The target is an enoyl-CoA hydratase/carnithine racemase from Pseudacidovorax. Its binding site is built mostly from loops, with smaller contributions from helices and strands.

Target sequence: MTVDVATPDTPLLTYAGGIATIRLNRPASSNWVRGEDLRWMLSTLLALDADPAVRVVVLTANTGGQGRPVFCGGYEITQPGAEDQEALFASLSTALTQMRPITLCALTGAVYGPALDLVLACDIRVAVSGTTLHLPLEMSPLHSRSFQARLVQHLGIDGTRRALLSGRAITVEELSLRGVFEGVVRPDAFDGYVGVLARQIAAQDPAVVQHVKRTLETVVQGCSSAAGAPRSIRSGCGALSSRPPMPPS

The binder is a 65-residue minibinder that lays two helices across this site.

Starting sequence: SLEEELERLNKNYLKLFDELLDYAYAHKDAPDDDDEAAEEEARLGKKFGKAYMKFLKVYRKILAQ

Folding the sequences together gives this model.
């Protein structure tokens, strides 16, 4: 008998009270995501987006049994040539930004390289205190233009330069001073804090919440488009045109 | 083969990732002004990043076929 023992390590979905939680579940391998995880997550986000009862999607990671908590190490290819897993990974960030429910990242450990794009693509972020974010400079060619724009949006140009060029990790405490994290919480209070926040968001009027999310995304897109163009005092809010929303992917 | 090389490169960057994690954990309580610890973590991060990019270049060649 060939022992092909793999506990099913694809991400876990739980759902209660309008709150869906997606939990990365490869703690023994530092939550590096694989193609099957990416496919599972994309189809799951699509299904959650289509279900009007879903108000909040929490993205988090199982760091149980880790001596060195890692939320996500990045993208691991386990079957070369089967699919474009790099493109699938980028599609997750797009889906998180564009889906109807509010996305909440519950950051339970360190984040490396392109995995930070998933964290920054969520609408709201909470982190365990002492958590660090890492952008090894040599991985910069992986950084899509949209990820780079998101880095500057959240970290500022100087914070982005520090993260990329100094080789030093950034703490969630440093970023909290910039408003990137809604909360930075001790481990023993973290799950409770996330639960309270998710329920508070889920209790909001979904039509109002969806309007706010779409409007803010339009403003962010308008500012990003104008960054290399002449400085314009034209209203960025004018980008609220009747353009149809992008489907989740 | 490219697939065999890809597997070796995959194992290598994961090994370097573990080395980076081991160092970071061992020095998690280092003071903020401990430049030697920060420089070594940056060096290990660079090593890991180079290994990952080497792996990814081979992967992209396979996808392009």
């Amino acid at each position: 008998m060939t022992v092909d023992v793999a506990t099913p390590d694809t991400p876990l979905l739980t759902y209660a009270g309008g709150i869906a939680t997606i939990r990365l579940n490869r703690p023994a391998s530092s939550n590096w995501v694989r193609g099957e995880d990416l496919r599972w997550m994309l189809s799951t986000l699509l299904a959650l987006d289509a279900d009007p009862a879903v108000r909040v999607v929490v993205l988090t990671a199982n760091t149980g049994g880790q001596g060195r908590p890692v939320f996500c190490g990045g993208y691991e290819i386990t079957q070369p040539g089967a699919e474009d897993q790099e493109a699938l990974f980028a599609s997750l960030s797009t889906a998180l930004t564009q889906m109807r429910p509010i996305t909440l990242c519950a950051l339970t450990g360190a984040v490396y390289g392109p995995a930070l794009d998933l964290v920054l693509a969520c609408d709201i972020r909470v982190a365990v205190s002492g958590t660090t974010l890492h952008l090894p400079l040599e991985m910069s060619p992986l950084h899509s233009r949209s990820f780079q724009a998101r880095l500057v949006q959240h970290l500022g140009i100087d914070g982005t330069r520090r993260a990329l060029l100094s080789g030093r990790a950034i703490t969630v405490e440093e970023l909290s001073l910039r408003g990137v994290f809604e909360g930075v919480v001790r481990p023993d209070a973290f799950d409770g804090y996330v639960g309270v926040l998710a329920r508070q968001i889920a209790a909001q009027d979904p039509a109002v919440v969806q309007h706010v999310k779409r409007t803010l995304e339009t403003v962010v897109q308008g500012c990003s488009s104008a960054a290399g163009a002449p400085r314009s005092i034209r209203s960025g809010c004018g980008a609220l045109s009747s353009r149809p929303p992008m489907p989740p992917s | 083969s490219l697939e065999e090389e890809l597997e070796r490169l995959n194992k290598n960057y994961l090994k370097l990732f573990d080395e980076l994690l081991d160092y970071a954990y061992a020095h998690k309580d280092a003071p903020d002004d401990d430049d030697e610890a920060a420089e070594e973590e940056a060096r290990l991060g660079k090593k890991f990043g180079k290994a990952y990019m080497k792996f990814l270049k081979v992967y992209r060649k396979i996808l392009a076929q």

Nothing here is measured in a lab: the structures and the effect of each mutation are computed predictions. Helix 1 of the binder runs past target W32, Y112 and R68. Helix 2 also meets W32, along with the target's P136 to L142 stretch, the region from I77 to E86, and R168. Each trial mutates the best design so far, called the reference, and is compared with it.

Trial 1 examines F to V at position 17. Predicted binding to the target is greatly diminished. In the reference, this helix 1 ring lies among target S30, W32, G73 and Y112, whereas the valine variant cannot be placed on the target with confidence. Valine is still hydrophobic, but it is probably too short to fill a space bordered by two aromatic side chains.

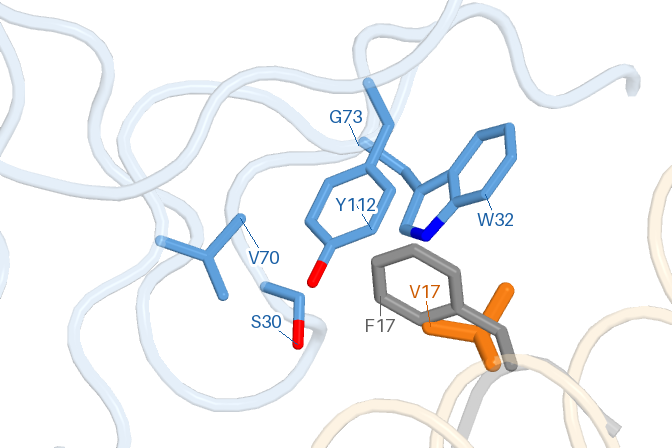
F to V at position 17, overlaid on the earlier design's pose, with the old side chain in gray, the new one in orange and target S30, W32, V70, G73 and Y112 in blue. Only one of the repeated predictions is pictured each time, with dashes for its possible hydrogen bonds; a bond that most other predictions lack is treated as absent in the text.

In trial 2, the variant with Y to V at position 13, predicted recognition of the target is poorer. Binder Y13, one turn from F17 on helix 1, rests against target W32. With valine there is no reliable bound model. A small, branched side chain presumably cannot replace the broad surface that tyrosine offers to tryptophan.

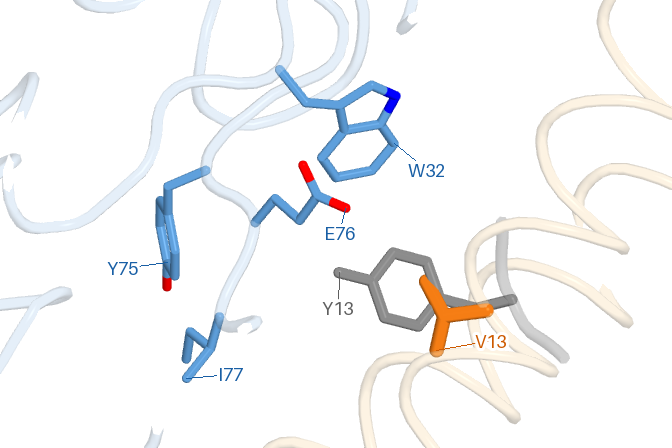
Y to V at position 13, with target W32, Y75, E76 and I77.

Introducing Y to N at position 13, in trial 3, lowers the binder's predicted affinity. Asparagine can form hydrogen bonds, as the tyrosine hydroxyl can, but it has no ring to set against target W32, and the variant's placement is uncertain. Polarity alone seems a poor substitute for that packing.

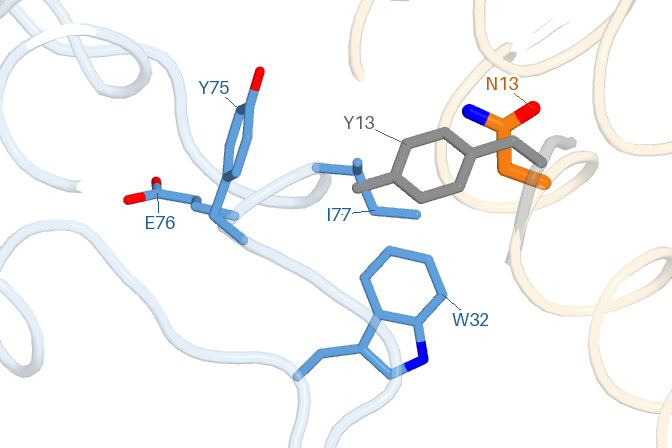
Y to N at position 13, beside target W32 and Y75 to I77.

Trial 4 makes Y to H at position 13, and computed affinity declines relative to the reference. Histidine keeps a ring, though a smaller and more polar one, and again no dependable complex emerges. Taken together, the three substitutions suggest that target W32 is best matched here by a large aromatic side chain, so Y13 stays.

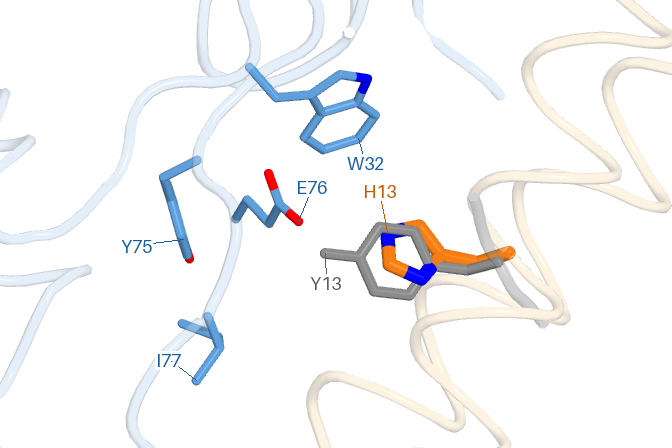
Y to H at position 13, near target W32, Y75, E76 and I77.

Trial 5 puts K to R at position 46 in the binder, which is likely on par with the reference in predicted binding. The lysine on helix 2 lies against target E138, while the arginine only grazes it. Both residues keep a positive charge near the glutamate, which may be why the exchange matters little. The reference keeps its lysine.

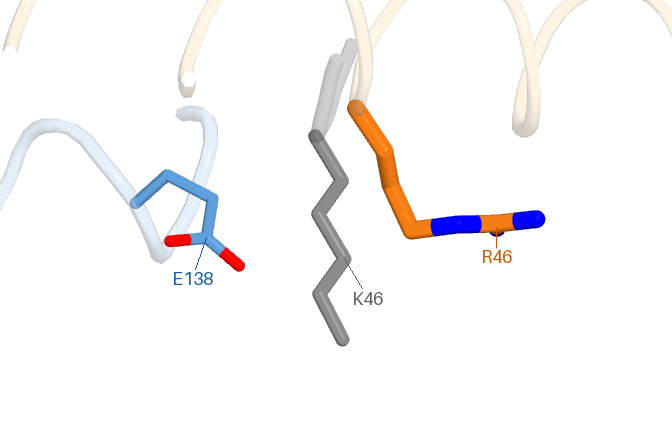
K to R at position 46, with target E138.

Should the binder carry both L to Y at position 20 and F to L at position 48, as in trial 6, its affinity is expected to fall. Binder L20 on helix 1 touches target Y112, and F48 on helix 2 sits among target W32, P136 and M139. The double variant has no trustworthy bound structure. Tyrosine might crowd the first spot or leucine underfill the second, but this trial cannot separate the two.

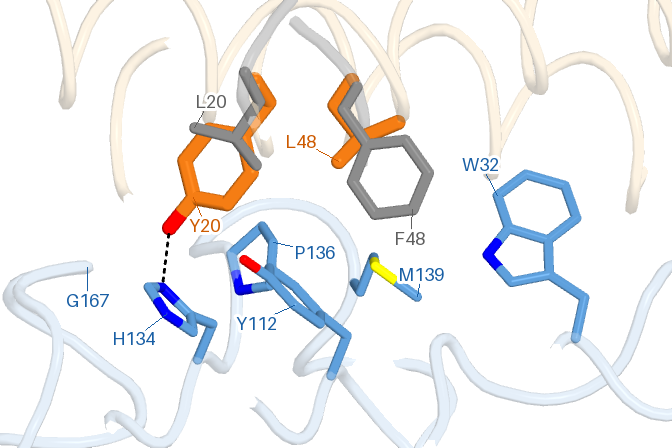
L to Y at position 20 and F to L at position 48, with target residues including W32, Y112, P136 and M139.

Trial 7 examines L to I at position 14. Modelled binding is diminished. The leucine on helix 1 leans on target W32, and with isoleucine the binding arrangement becomes unclear. These side chains are isomers, so shape is a likelier cause than size. Isoleucine branches next to the backbone, which shifts its bulk and suits a helix somewhat less well.

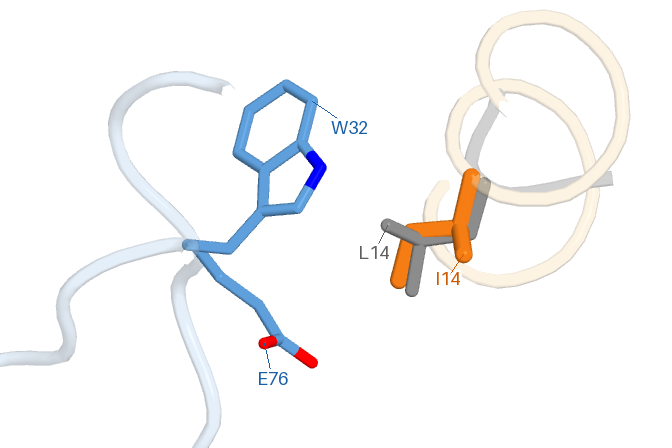
L to I at position 14, overlaid on the earlier design's pose, with target W32 and E76.

In trial 8, the variant with D to S at position 22 and Y to W at position 25, predicted recognition is poorer. Both helix 1 residues engage target R68 in the reference: D22 through a salt bridge, and Y25 by lying against it and the neighbouring G67. The variant yields no convincing complex. Serine gives up the negative charge and tryptophan needs more room, so either mutation, or both, could be responsible.

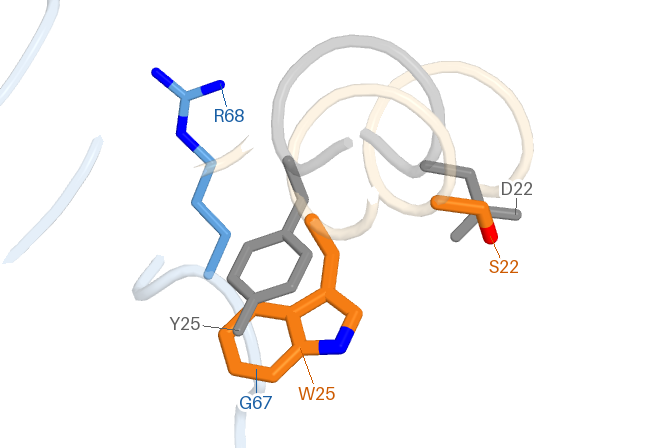
D to S at position 22 and Y to W at position 25, with target G67 and R68.

Introducing L to F at position 21, in trial 9, lowers predicted affinity. Binder L21 on helix 1 fits between target R68, V70 and Y112, and the phenylalanine variant has no well-defined position on the target. A plausible reading is that this space cannot accommodate a larger, rigid ring.

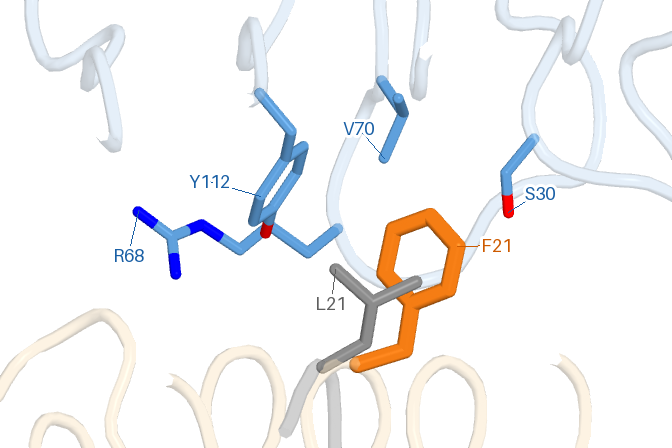
L to F at position 21, among target S30, R68, V70 and Y112.

Trial 10 combines F to N at position 17 with Y to K at position 59, and computed affinity declines steeply relative to the reference. Binder F17 supplies the ring between target W32 and Y112. Y59 on helix 2 rests on target I77 and hydrogen bonds to the backbone of E83 and Q85. The variant's own contacts cannot be read with confidence. Losing the F17 ring would fit the large drop in trial 1, but the share of each mutation is unknown.

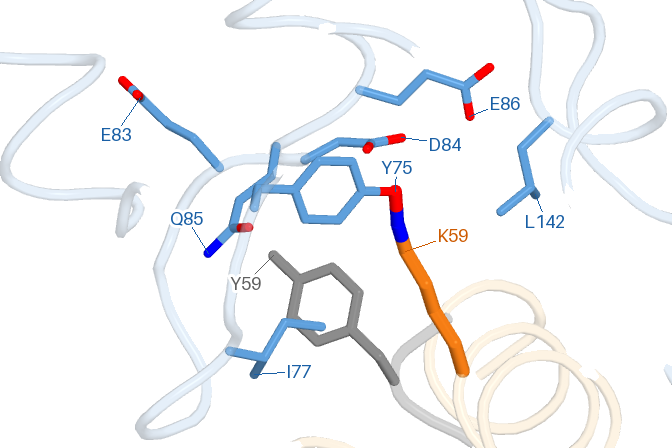
Y to K at position 59, with target residues including I77, E83 and Q85.

Trial 11 puts F to A at position 55 in the binder, which is predicted to bind far better than the reference. The phenylalanine on helix 2 presses against target I77, which the alanine hardly reaches. Elsewhere, binder E3 gains packing and a backbone hydrogen bond with target Q79, and binder L6 shifts from target P80 to Q79. The salt bridge from binder D35 to target R168 is lost, as is the contact of binder A42 with target G167.

These exchanges do not obviously explain so large a gain. Perhaps the bulky ring hinders the target loop around I77, while alanine gives it room and also favors the helix. This variant becomes the reference.

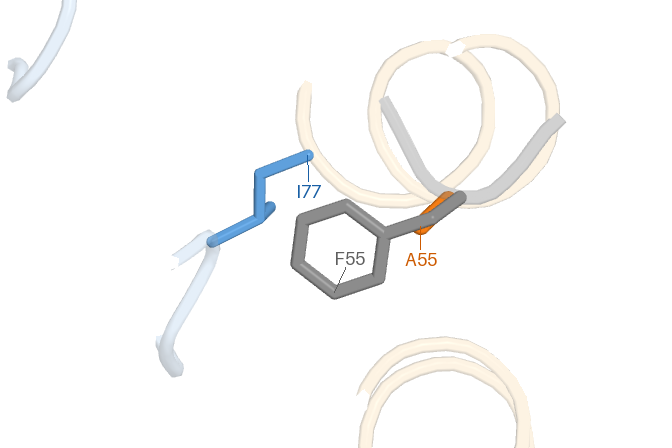
F to A at position 55, with target I77.

Should the binder also carry A to H at position 38, as in trial 12, its affinity is expected to rise. In the current reference, this helix 2 alanine makes no consistent contact with the target. Histidine reaches target R168, probably because its ring offers a flat surface for the arginine to lie against. Binder D32 also gains a backbone hydrogen bond with R168, while binder Y25 leaves target G67 to touch P69 and hydrogen bond to its backbone. H38 is carried forward with A55.

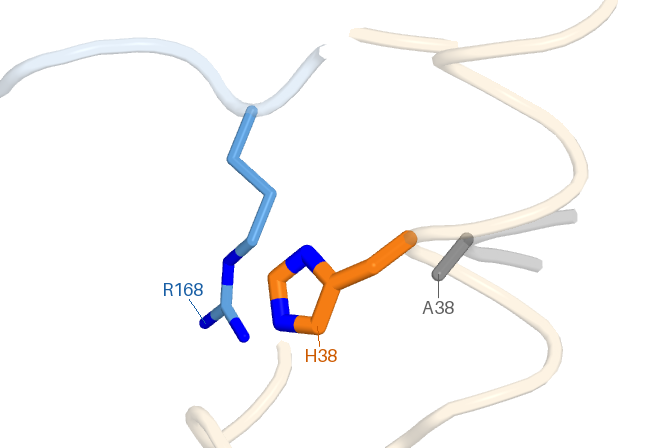
A to H at position 38, with target R168.

Trial 13 examines L to Y at position 56. Predicted binding is essentially unaffected. The leucine on helix 2 touches target I77, E86 and L142, whereas tyrosine touches Q85 and L142. Around it, binder Y52 gains a hydrogen bond to target Q85, binder Y59 loses its hold on that residue, and binder R60 moves its salt bridge from target E86 to D84. The gains and losses appear to cancel, and L56 is retained.

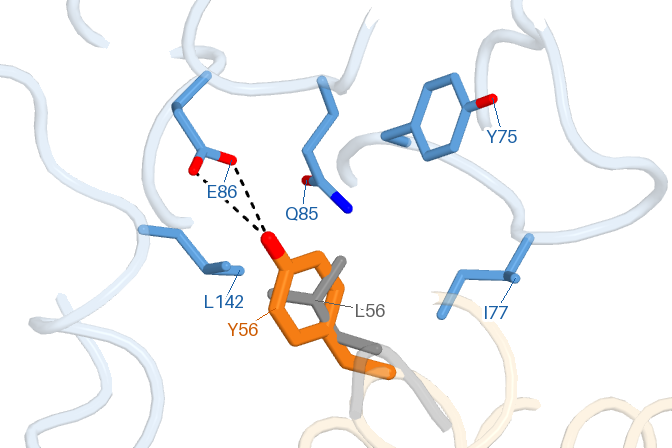
L to Y at position 56, with target Y75, I77, Q85, E86 and L142.

In trial 14, the variant with R to N at position 60, predicted recognition is intact. The arginine on helix 2 forms a salt bridge with target E86, while asparagine finds no lasting partner. Binder L14, L56 and Y59 also lose interactions with target E76, E86 and the Q85 backbone, respectively, and binder Y52 gains a hydrogen bond to Q85. The salt bridge seems dispensable, as charge pairs often are when water competes for them. The reference is unchanged.

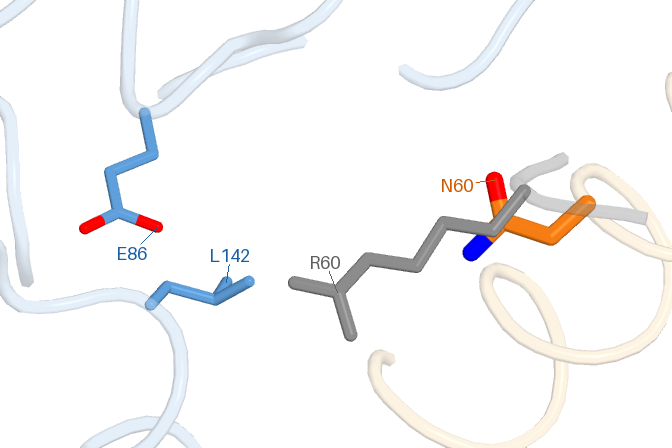
R to N at position 60, with target E86 and L142.

Introducing F to L at position 48 alone, in trial 15, lowers predicted affinity. The phenylalanine spans target W32, P136 and M139, but leucine keeps no stable contact with the target, apparently lacking the reach of the ring. This mutation may therefore have contributed to the decline in trial 6, although the effect of tyrosine at position 20 remains unresolved. F48 stays.

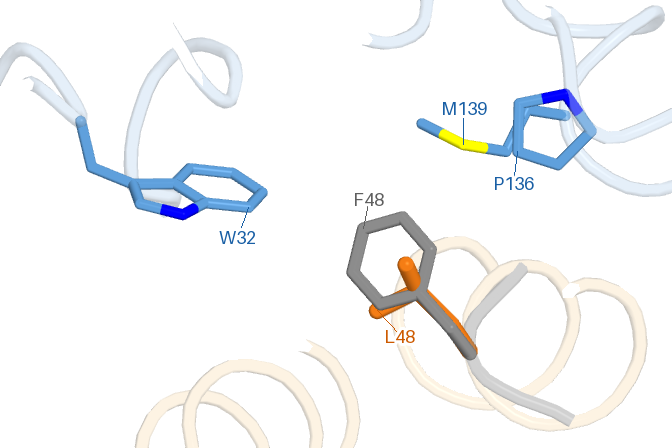
F to L at position 48, with target W32, P136 and M139.

Trial 16 combines L to A at position 21 with Y to E at position 59, and computed affinity improves over the reference. On helix 1, alanine still touches target R68 but gives up V70 and Y112. On helix 2, glutamate keeps the tyrosine's contacts with target I77 and P80 but releases Q85. Binder Y52 now hydrogen bonds to Q85, binder E41 hydrogen bonds to the backbone of target A169, and binder L63 meets target G81. Meanwhile, binder Y25 loses its hydrogen bond to target P69, and binder L14 and L56 part from target E76 and E86.

The smaller side chains may let the helices settle differently, but neither mutation can be credited alone. The bond from Y52 to Q85 is unlikely to be the whole explanation, since it also appears in trials 13 and 14 without a gain. Both mutations are kept.

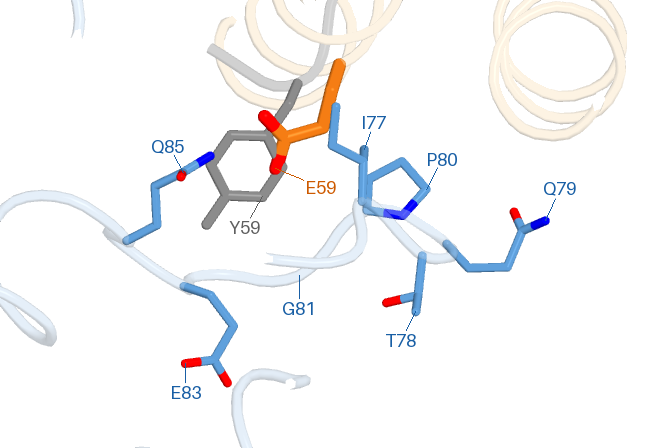
Y to E at position 59, with target I77 to G81, E83 and Q85.

The trial 16 variant is the best design overall, and it is predicted to bind far better than the start, with a confidently modelled interface. It carries L to A at position 21, A to H at position 38, F to A at position 55 and Y to E at position 59.

Final sequence: SLEEELERLNKNYLKLFDELADYAYAHKDAPDDDDEAHEEEARLGKKFGKAYMKALKVERKILAQ

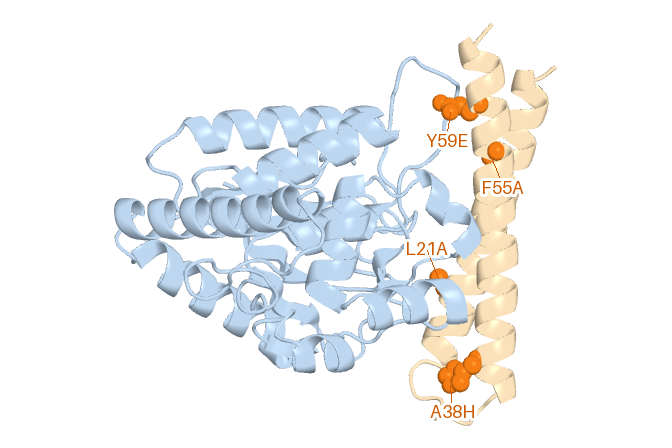
The whole final complex, with the target in pale blue, the binder in pale orange and the side chains that differ from the start as orange spheres.

Against this target, the predictions favor a hydrophobic, largely aromatic cluster around target W32. On the binder, that means phenylalanine at position 17 above all, large rings at 13 and 48, and leucine in preference to isoleucine at 14. Binder Y52 and M53 extend this surface toward target M139 and L142, though neither is tested by mutation. Around the cluster, the favored design holds target R68 with an acidic D22 and an aromatic Y25, and meets target R168 with histidine at 38.

The predictions also favor leaving room, with alanine at binder position 55, and alanine at 21 together with glutamate at 59. Positions 46, 56 and 60 tolerate the substitutions tried without benefiting from them. The changes they disfavor most clearly are shrinking the rings that face target W32 and placing a bulky phenylalanine at binder position 21 or 55.